# Fitting a nanobody to a DUF7793 domain

A surface that mixes charged side chains, leucines and glycine-containing loops poses an awkward chemical problem: a binder must cover nonpolar patches while compensating polar groups for the water they lose. The target here, a DUF7793 domain-containing protein from Chitinophagaceae, spreads such a surface across helices and loops.

Target sequence: MELDTPYLHLRIKDNLLVGTYPGNLHIDLDIAHAIVRTRLSFTGGRNMPSIIMSQGVVSMDKPAREYLASEEGTLGLSASAIVVSSPFSRFLGNFFLRVNKPRKMPVKIFTDRLRAEEWLQQFIQQD

Starting nanobody (VHH) sequence: QLQLVESGGGLVQAGGSLRLSCTASGSTKVMGWFRQGPGKEREFVAYIVVESGKTYYADSVKGRFTISRDNAKNTLYLQMNSLKSEDTAVYYCAALGPDRTFGRLVWGKGTRVTVSS

Computed backbone of the complex, before any changes:
């Protein structure tokens, strides 16, 4: 099952929600709300772990970032793995998560999709 | 443990109206409605953010359905107008409670709505 929109490609594989952003996307608050509604419509509200990837550079303004990390922005997600392309990107991602304050939902950054999938296995049976 | 109890489902003729209710046993941060039609996947209908009162709807119900909440009664409503046969489904209340399961929705048992021609 797949869904493609101008701002997000979604699919479900092995009980994981796989989300991919197109390159050169800038996410403002309106797009952030649309992402959440699109995800809820696609999953039917099932509590699912997710993998987040991008096909290139993606940027977010501060309101969008705060919204997507909020309780509303994470509706229906049990955990998120963010897959980045390099160890340097992983360092920057970890720094970013640290400064945006601790979250209750498990979020972790990976450079290896397989390791991200392995980490997410512990959250699948919650649905 | 947060519990949700839906009511108000029933048989209604096409073009008619029906109001669903969902009472929560404790505090909630987000409440919403989902539905599952015969042989279909469960789909999103609407949600409301309790603190701000902001509402969001699936495209298929915009302009026909209105979600609202009575904060004093801790009760969620779904006013369904201009009902169509495609609206026939089990309607589920869902909520995000104050517990440690960030993002995880809690579900009611559902209430059946049948729209006849």
């Amino acid at each position: 099952m797949e869904l493609d929109t101008p701002y997000l490609h979604l699919r479900i594989k092995d009980n994981l929600l796989v989300g991919t952003y197109p390159g050169n996307l800038h996410i403002d608050l309106d797009i952030a709300h649309a992402i959440v509604r699109t995800r809820l419509s696609f999953t039917g509200g099932r509590n699912m772990p997710s993998i987040i990837m991008s096909q290139g550079v993606v940027s977010m303004d501060k309101p969008a970032r705060e919204y997507l990390a909020s309780e509303e922005g994470t509706l229906g997600l049990s955990a998120s793995a963010i897959v980045v392309s390099s160890p340097f990107s992983r360092f920057l991602g970890n720094f970013f998560l640290r400064v945006n304050k601790p979250r209750k939902m498990p979020v972790k950054i990976f450079t290896d999709r397989l390791r991200a999938e392995e980490w997410l296995q512990q959250f699948i049976q919650q649905d | 443990q947060l519990q949700l109890v839906e009511s108000g489902g029933g048989l209604v003729q096409a073009g008619g109206s029906l109001r669903l209710s969902c009472t929560a046993s404790g505090s909630t941060k987000v409440m919403g409605w989902f539905r599952q039609g015969p042989g279909k996947e469960r789909e999103f209908v609407a949600y409301i953010v309790v603190e701000s009162g902001k509402t969001y709807y699936a495209d298929s119900v915009k302009g026909r359905f209105t979600i609202s909440r009575d904060n004093a009664k801790n009760t969620l409503y779904l006013q369904m107008n201009s009902l169509k046969s495609e609206d026939t489904a089990v309607y589920y209340c869902a909520a995000l409670g104050p517990d440690r399961t960030f993002g995880r929705l809690v579900w009611g048992k559902g209430t059946r709505v049948t729209v006849s021609s």

Numbering is sequential along each chain and follows no antibody scheme. All structures and outcomes are computed predictions, not measurements. Each variant is made from, and compared with, the template, meaning the best design so far.

## 1. Histidine at 105

What does histidine in place of Leu105 do to binding strength?

Predicted binding strength falls sharply. The binder's Leu105 rests against target Gly45 and makes a backbone hydrogen bond to Asn47. With histidine, no reliable binding arrangement emerges, perhaps because a flat, polar ring suits this loop poorly.

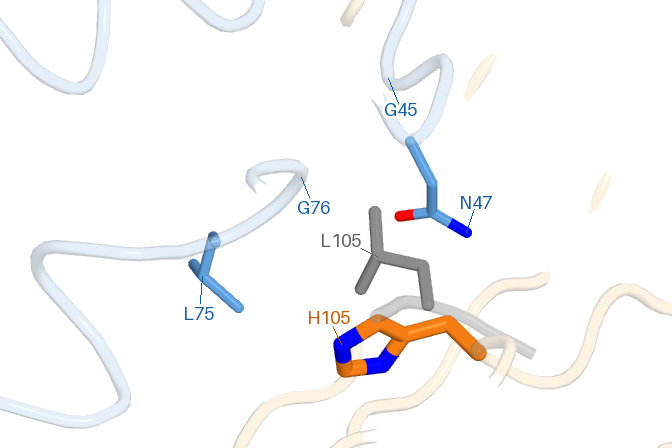
Histidine (orange) in place of Leu105 (gray), overlaid on the template's pose, with target Gly45 and Asn47 in blue. The close-ups each come from a single predicted structure, whose polar contacts are dashed; the text counts only contacts that most of the models share.

## 2. Methionine at 105

Would methionine in place of Leu105 improve on the template?

No, it is a large predicted setback. Methionine is nonpolar, yet this variant also cannot be placed with confidence. Since both replacements fare badly, leucine's branched shape may matter, either against target Gly45 or within the binder's own loop. Leucine stays.

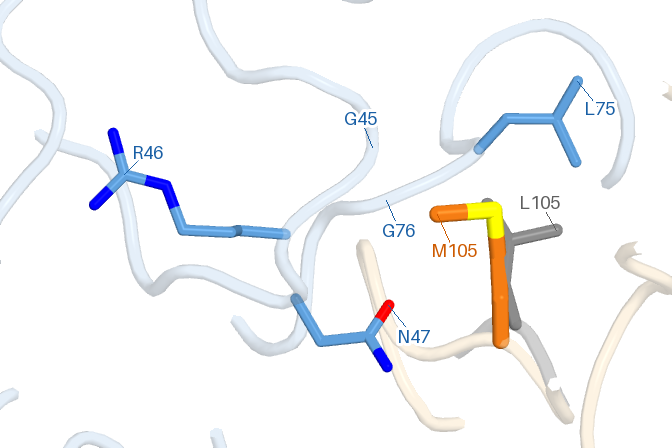
Methionine in place of Leu105, overlaid on the template's pose, with target Gly45, Arg46 and Asn47.

## 3. Positions 54 and 102

Is it favorable to put arginine in place of Lys54 and valine in place of Phe102?

Yes, the pair is predicted to be favorable, and both enter the template. Lys54 has no lasting partner, whereas arginine forms a salt bridge with target Glu72. Phe102 lies against target Lys104 and Met105, while the smaller valine only grazes Leu77, Ser78 and Met105. The new charge pair plausibly outweighs the lost packing, though neither mutation is tested alone.

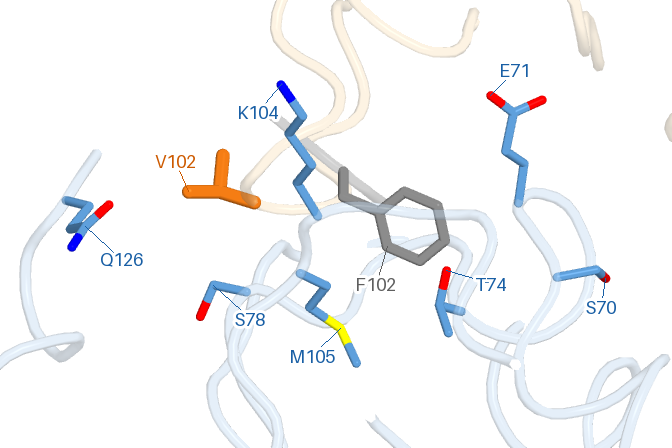
Valine in place of Phe102, with target Ser78, Lys104 and Met105.

## 4. Positions 29 and 102

Do isoleucine in place of Lys29 and glutamine in place of Val102 compromise recognition?

No, predicted recognition is about the same, and the template is kept. Isoleucine still touches target Glu71 but lacks lysine's salt bridge. Glutamine reaches further than valine, meeting target Ser78, Lys104 and Pro106, and its backbone hydrogen-bonds to that of Lys104. The binder's Leu105 meanwhile loses its contacts with Gly45 and Asn47. Gains and losses may cancel.

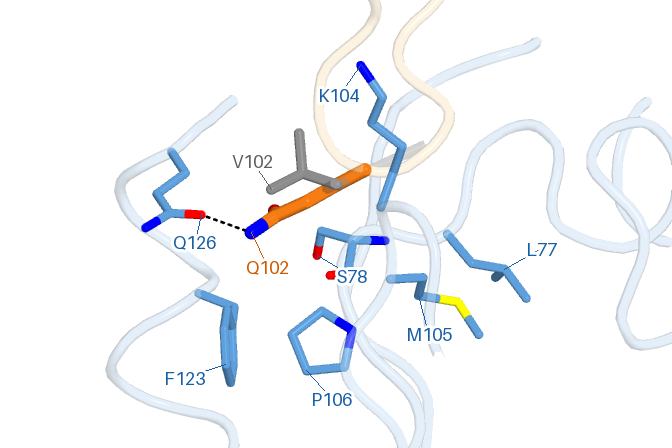
Glutamine in place of Val102, with target Ser78, Lys104 and Pro106.

## 5. Positions 47, 56 and 105

How does binding respond to phenylalanine in place of Tyr47, valine in place of Tyr56 and proline in place of Leu105?

Computed binding strength drops steeply, leaving no dependable pose. In the template, Tyr47 hydrogen-bonds to target Tyr67 and Glu72, and Tyr56 to His33. Both hydroxyls disappear, while proline constrains the backbone where Leu105 bonds to target Asn47. Any of these could be responsible.

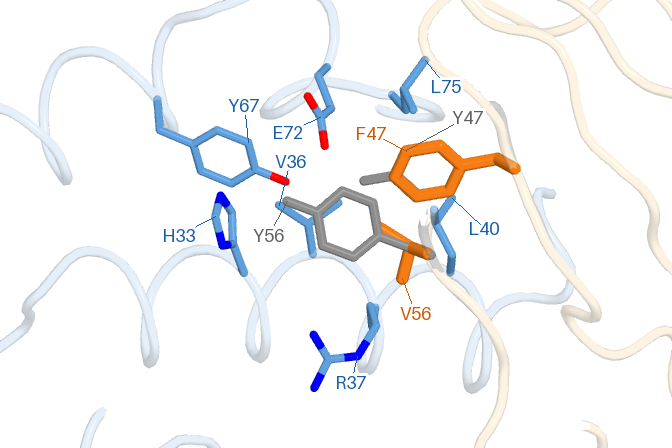
Phenylalanine in place of Tyr47 and valine in place of Tyr56, overlaid on the template's pose, with target His33, Tyr67 and Glu72.

## 6. Position 30

Would alanine in place of Val30 make a better binder?

No, the prediction is a major setback. Val30 sits against target Leu75, and with alanine no convincing complex is found. Trimming the side chain probably removes useful hydrophobic packing, although it could also unsettle the binder's loop.

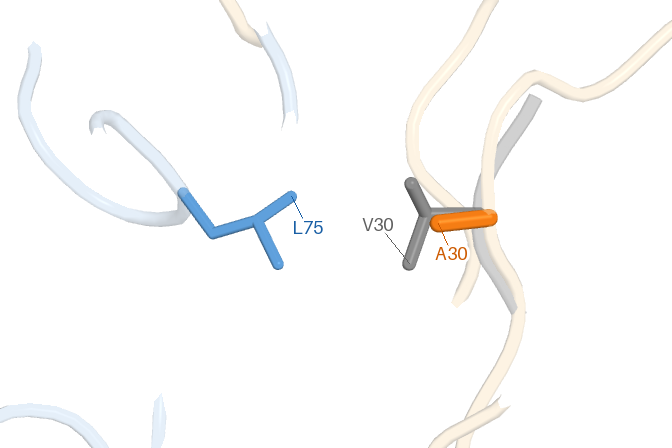
Alanine in place of Val30, overlaid on the template's pose, with target Leu75.

## 7. Positions 101 and 104

Are aspartate in place of Thr101 and proline in place of Arg104 favorable together?

No, they are predicted to be strongly unfavorable, and the pose becomes uncertain. Thr101 shares a backbone hydrogen bond with target Met105, and the binder's Arg104 leans on target Asn47 and Gln126. Added negative charge or proline's rigidity might disturb this loop, but their effects cannot be separated.

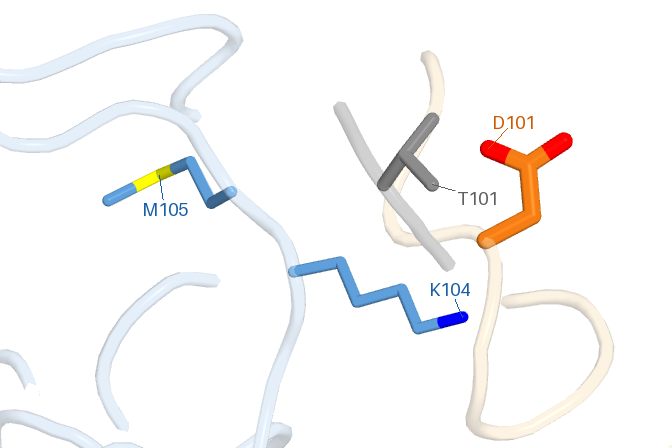
Aspartate in place of Thr101, overlaid on the template's pose, with target Lys104 and Met105.

## 8. Positions 29 and 100

Do glutamate in place of Lys29 and serine in place of Arg100 compromise recognition?

Yes, modelled recognition is severely compromised, with no trustworthy pose. Lys29 pairs with target Glu71, so glutamate would bring like charges together. Arg100 only brushes target Arg103 and Lys104. Repulsion is a reasonable explanation, though a structural role for Arg100 remains possible.

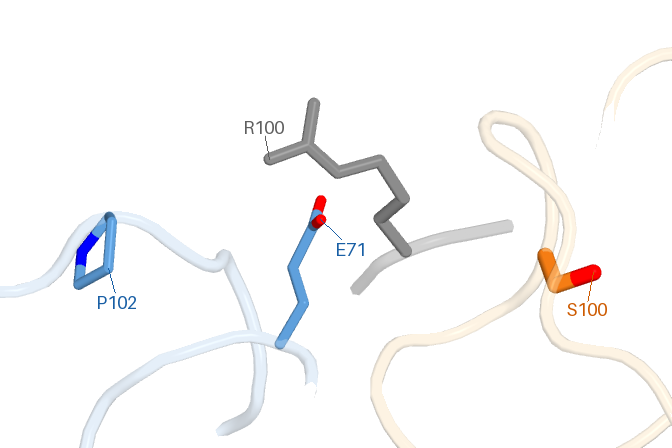
Serine in place of Arg100, overlaid on the template's pose, with target Glu71 and Pro102.

## 9. Positions 49, 99 and 102

What is the impact of threonine in place of Val49, serine in place of Asp99 and tryptophan in place of Val102?

Predicted binding strength increases, and all three are carried forward. Where valine makes only glancing contact, tryptophan spreads across target Lys104, Met105 and Pro106, and the binder's Gly103 gains a backbone hydrogen bond with target Leu77. Threonine touches target Glu72 as Val49 does, and neither residue at 99 has a steady partner. The broad indole ring is the likeliest contributor, but it is not tested alone.

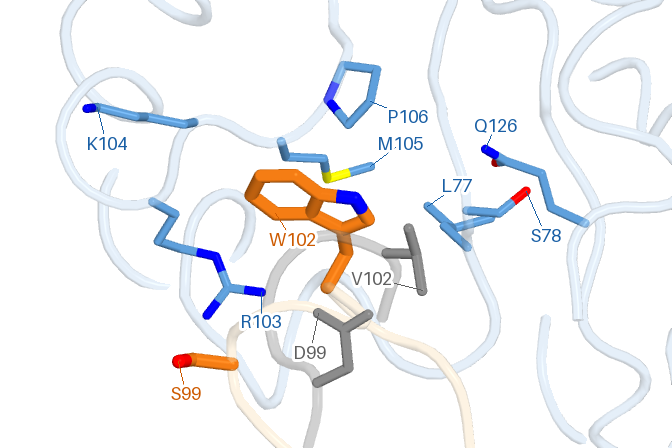
Tryptophan in place of Val102 and serine in place of Asp99, with target Leu77, Lys104, Met105 and Pro106.

## 10. Positions 56 and 96

Would phenylalanine in place of Tyr56 and tyrosine in place of Leu96 improve the template?

No, they bring a large computed setback. Phenylalanine stays against target His33 without tyrosine's hydrogen bond, and Tyr96 keeps leucine's partners, Glu71 and Leu75. Elsewhere the binder's Phe34 gains contact with target Leu40, but Tyr47 leaves Leu75 and Gly103 loses its bond to Leu77. Extra bulk at 96 may shift the interface, though either mutation could contribute.

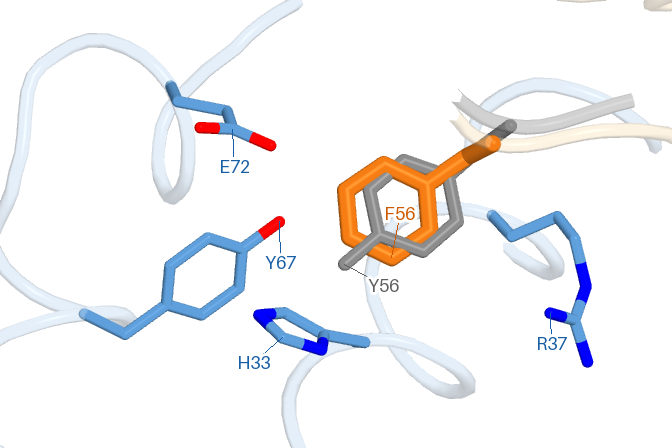
Phenylalanine in place of Tyr56, with target His33 and Arg37.

## 11. Positions 29, 54 and 104

Is it favorable to combine tyrosine in place of Lys29, threonine in place of Arg54 and alanine in place of Arg104?

No, the prediction is highly unfavorable, and the binder has no clear placement. The mutations remove the charges that pair with target Glu71 and Glu72, along with Arg104's reach to Asn47, Ser78 and Gln126. Lost electrostatic attraction is a plausible cause.

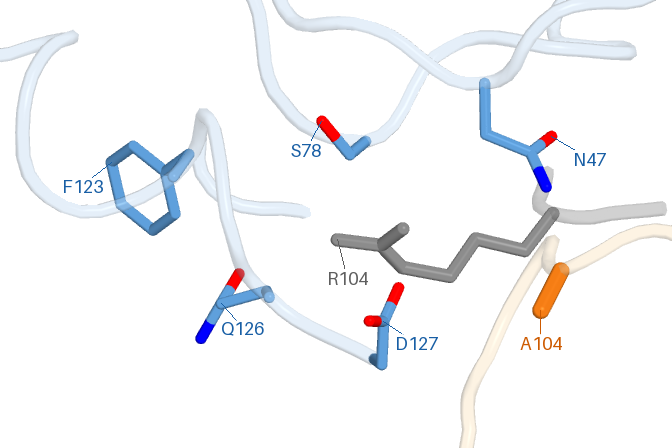
Alanine in place of Arg104, overlaid on the template's pose, with target Asn47, Ser78 and Gln126.

## 12. Position 56

Does glutamate in place of Tyr56 compromise recognition?

No, predicted recognition improves, and this variant becomes the template. Tyrosine's packing and hydrogen bond with target His33 give way to packing and a salt bridge with Arg37. The binder's Arg54 now also lies against His33 and hydrogen-bonds to target Tyr67. These gains apparently outweigh placing a negative charge near target Glu72, and here the credit belongs to a single mutation.

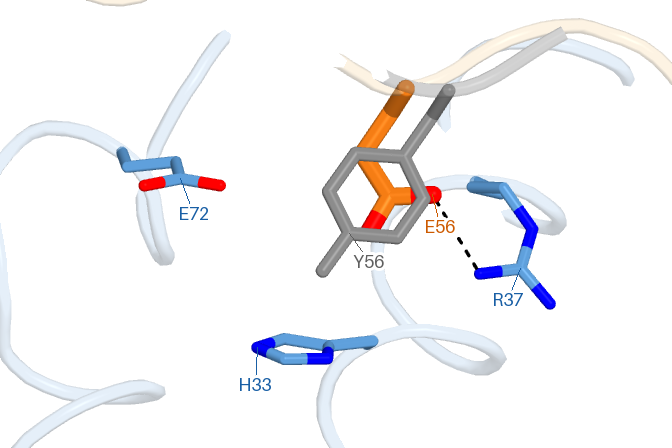
Glutamate in place of Tyr56, with target His33, Arg37 and Glu72.

## 13. Positions 54, 56 and 102

What happens to binding with serine in place of Arg54, tyrosine in place of Glu56 and phenylalanine in place of Trp102?

Expected binding strength decreases greatly. The short serine keeps none of arginine's links to target His33, Tyr67 and Glu72. Tyrosine recovers its hydrogen bond to His33 but forfeits the Arg37 salt bridge. Phenylalanine covers target Lys104 to Pro106 but misses Arg103, which tryptophan reaches. Dismantling the charged network probably accounts for part of the loss.

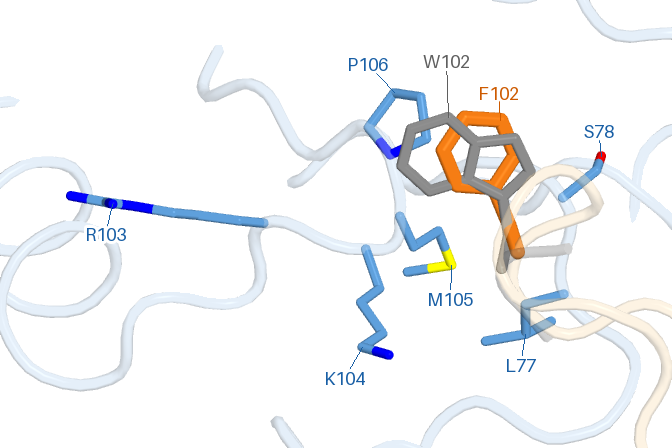
Phenylalanine in place of Trp102, with target Arg103, Lys104, Met105 and Pro106.

## 14. Positions 54 and 102

Would serine in place of Arg54 and phenylalanine in place of Trp102 be an improvement with Glu56 retained?

No, this is another large predicted setback. Serine again lacks a steady partner, and phenylalanine loses target Arg103 and Pro106. These two mutations therefore suffice for a steep decline, although the share of each is unknown.

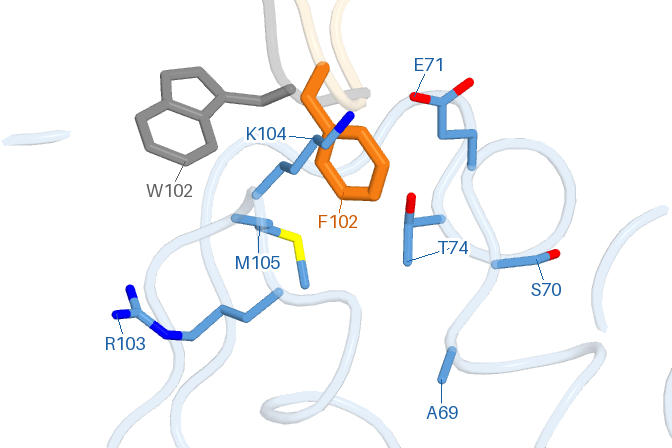
Phenylalanine in place of Trp102, with target Arg103, Lys104 and Met105.

## 15. Positions 29, 54 and 102

Are phenylalanine in place of Lys29, serine in place of Arg54 and phenylalanine in place of Trp102 a favorable combination?

No, they are computed to be very unfavorable, and no credible pose remains. In this template Lys29 touches target Glu71 without a salt bridge. An aromatic ring there does not offset the other two mutations and may suit its acidic neighbor poorly.

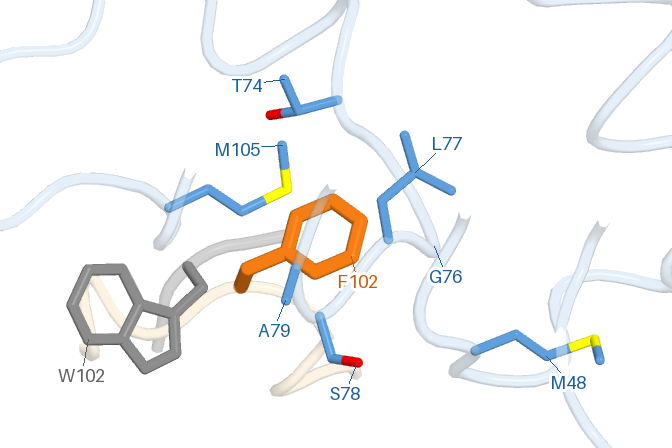
Phenylalanine in place of Trp102, overlaid on the template's pose, with target Leu77, Ser78 and Met105.

## The resulting design

The best design overall is variant 12: QLQLVESGGGLVQAGGSLRLSCTASGSTKVMGWFRQGPGKEREFVAYITVESGRTEYADSVKGRFTISRDNAKNTLYLQMNSLKSEDTAVYYCAALGPSRTWGRLVWGKGTRVTVSS

It differs from the start by carrying Thr49, Arg54, Glu56, Ser99 and Trp102. Its predicted binding is far better, and its modelled interface is moderately confident.

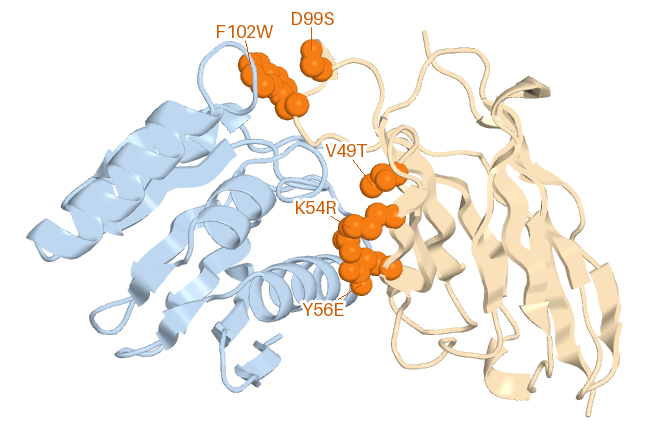
The final complex, with the target pale blue, the binder pale orange and side chains that differ from the start as orange spheres.

## What this target wants

The predictions favor complementary charges on the binder: arginine at 54 for target Glu72, with hydrogen bonds to His33 and Tyr67, and glutamate at 56 for Arg37. The binder's Tyr47 joins this polar network while covering target Leu40 and Leu75. They also favor branched nonpolar side chains, with Val30 and Leu96 against target Leu75 and Leu105 against Gly45. A broad tryptophan at 102 spans the target loop from Arg103 to Pro106, and the neighboring Gly103 bonds to the backbone of target Gly76 and Leu77.

Single mutations give the clearest evidence, supporting glutamate at 56 and arguing against alanine at 30 and histidine or methionine at 105. Combined mutations suggest, less firmly, avoiding a negative charge at 29, a short side chain at 54, extra bulk at 96 and proline at 104 or 105.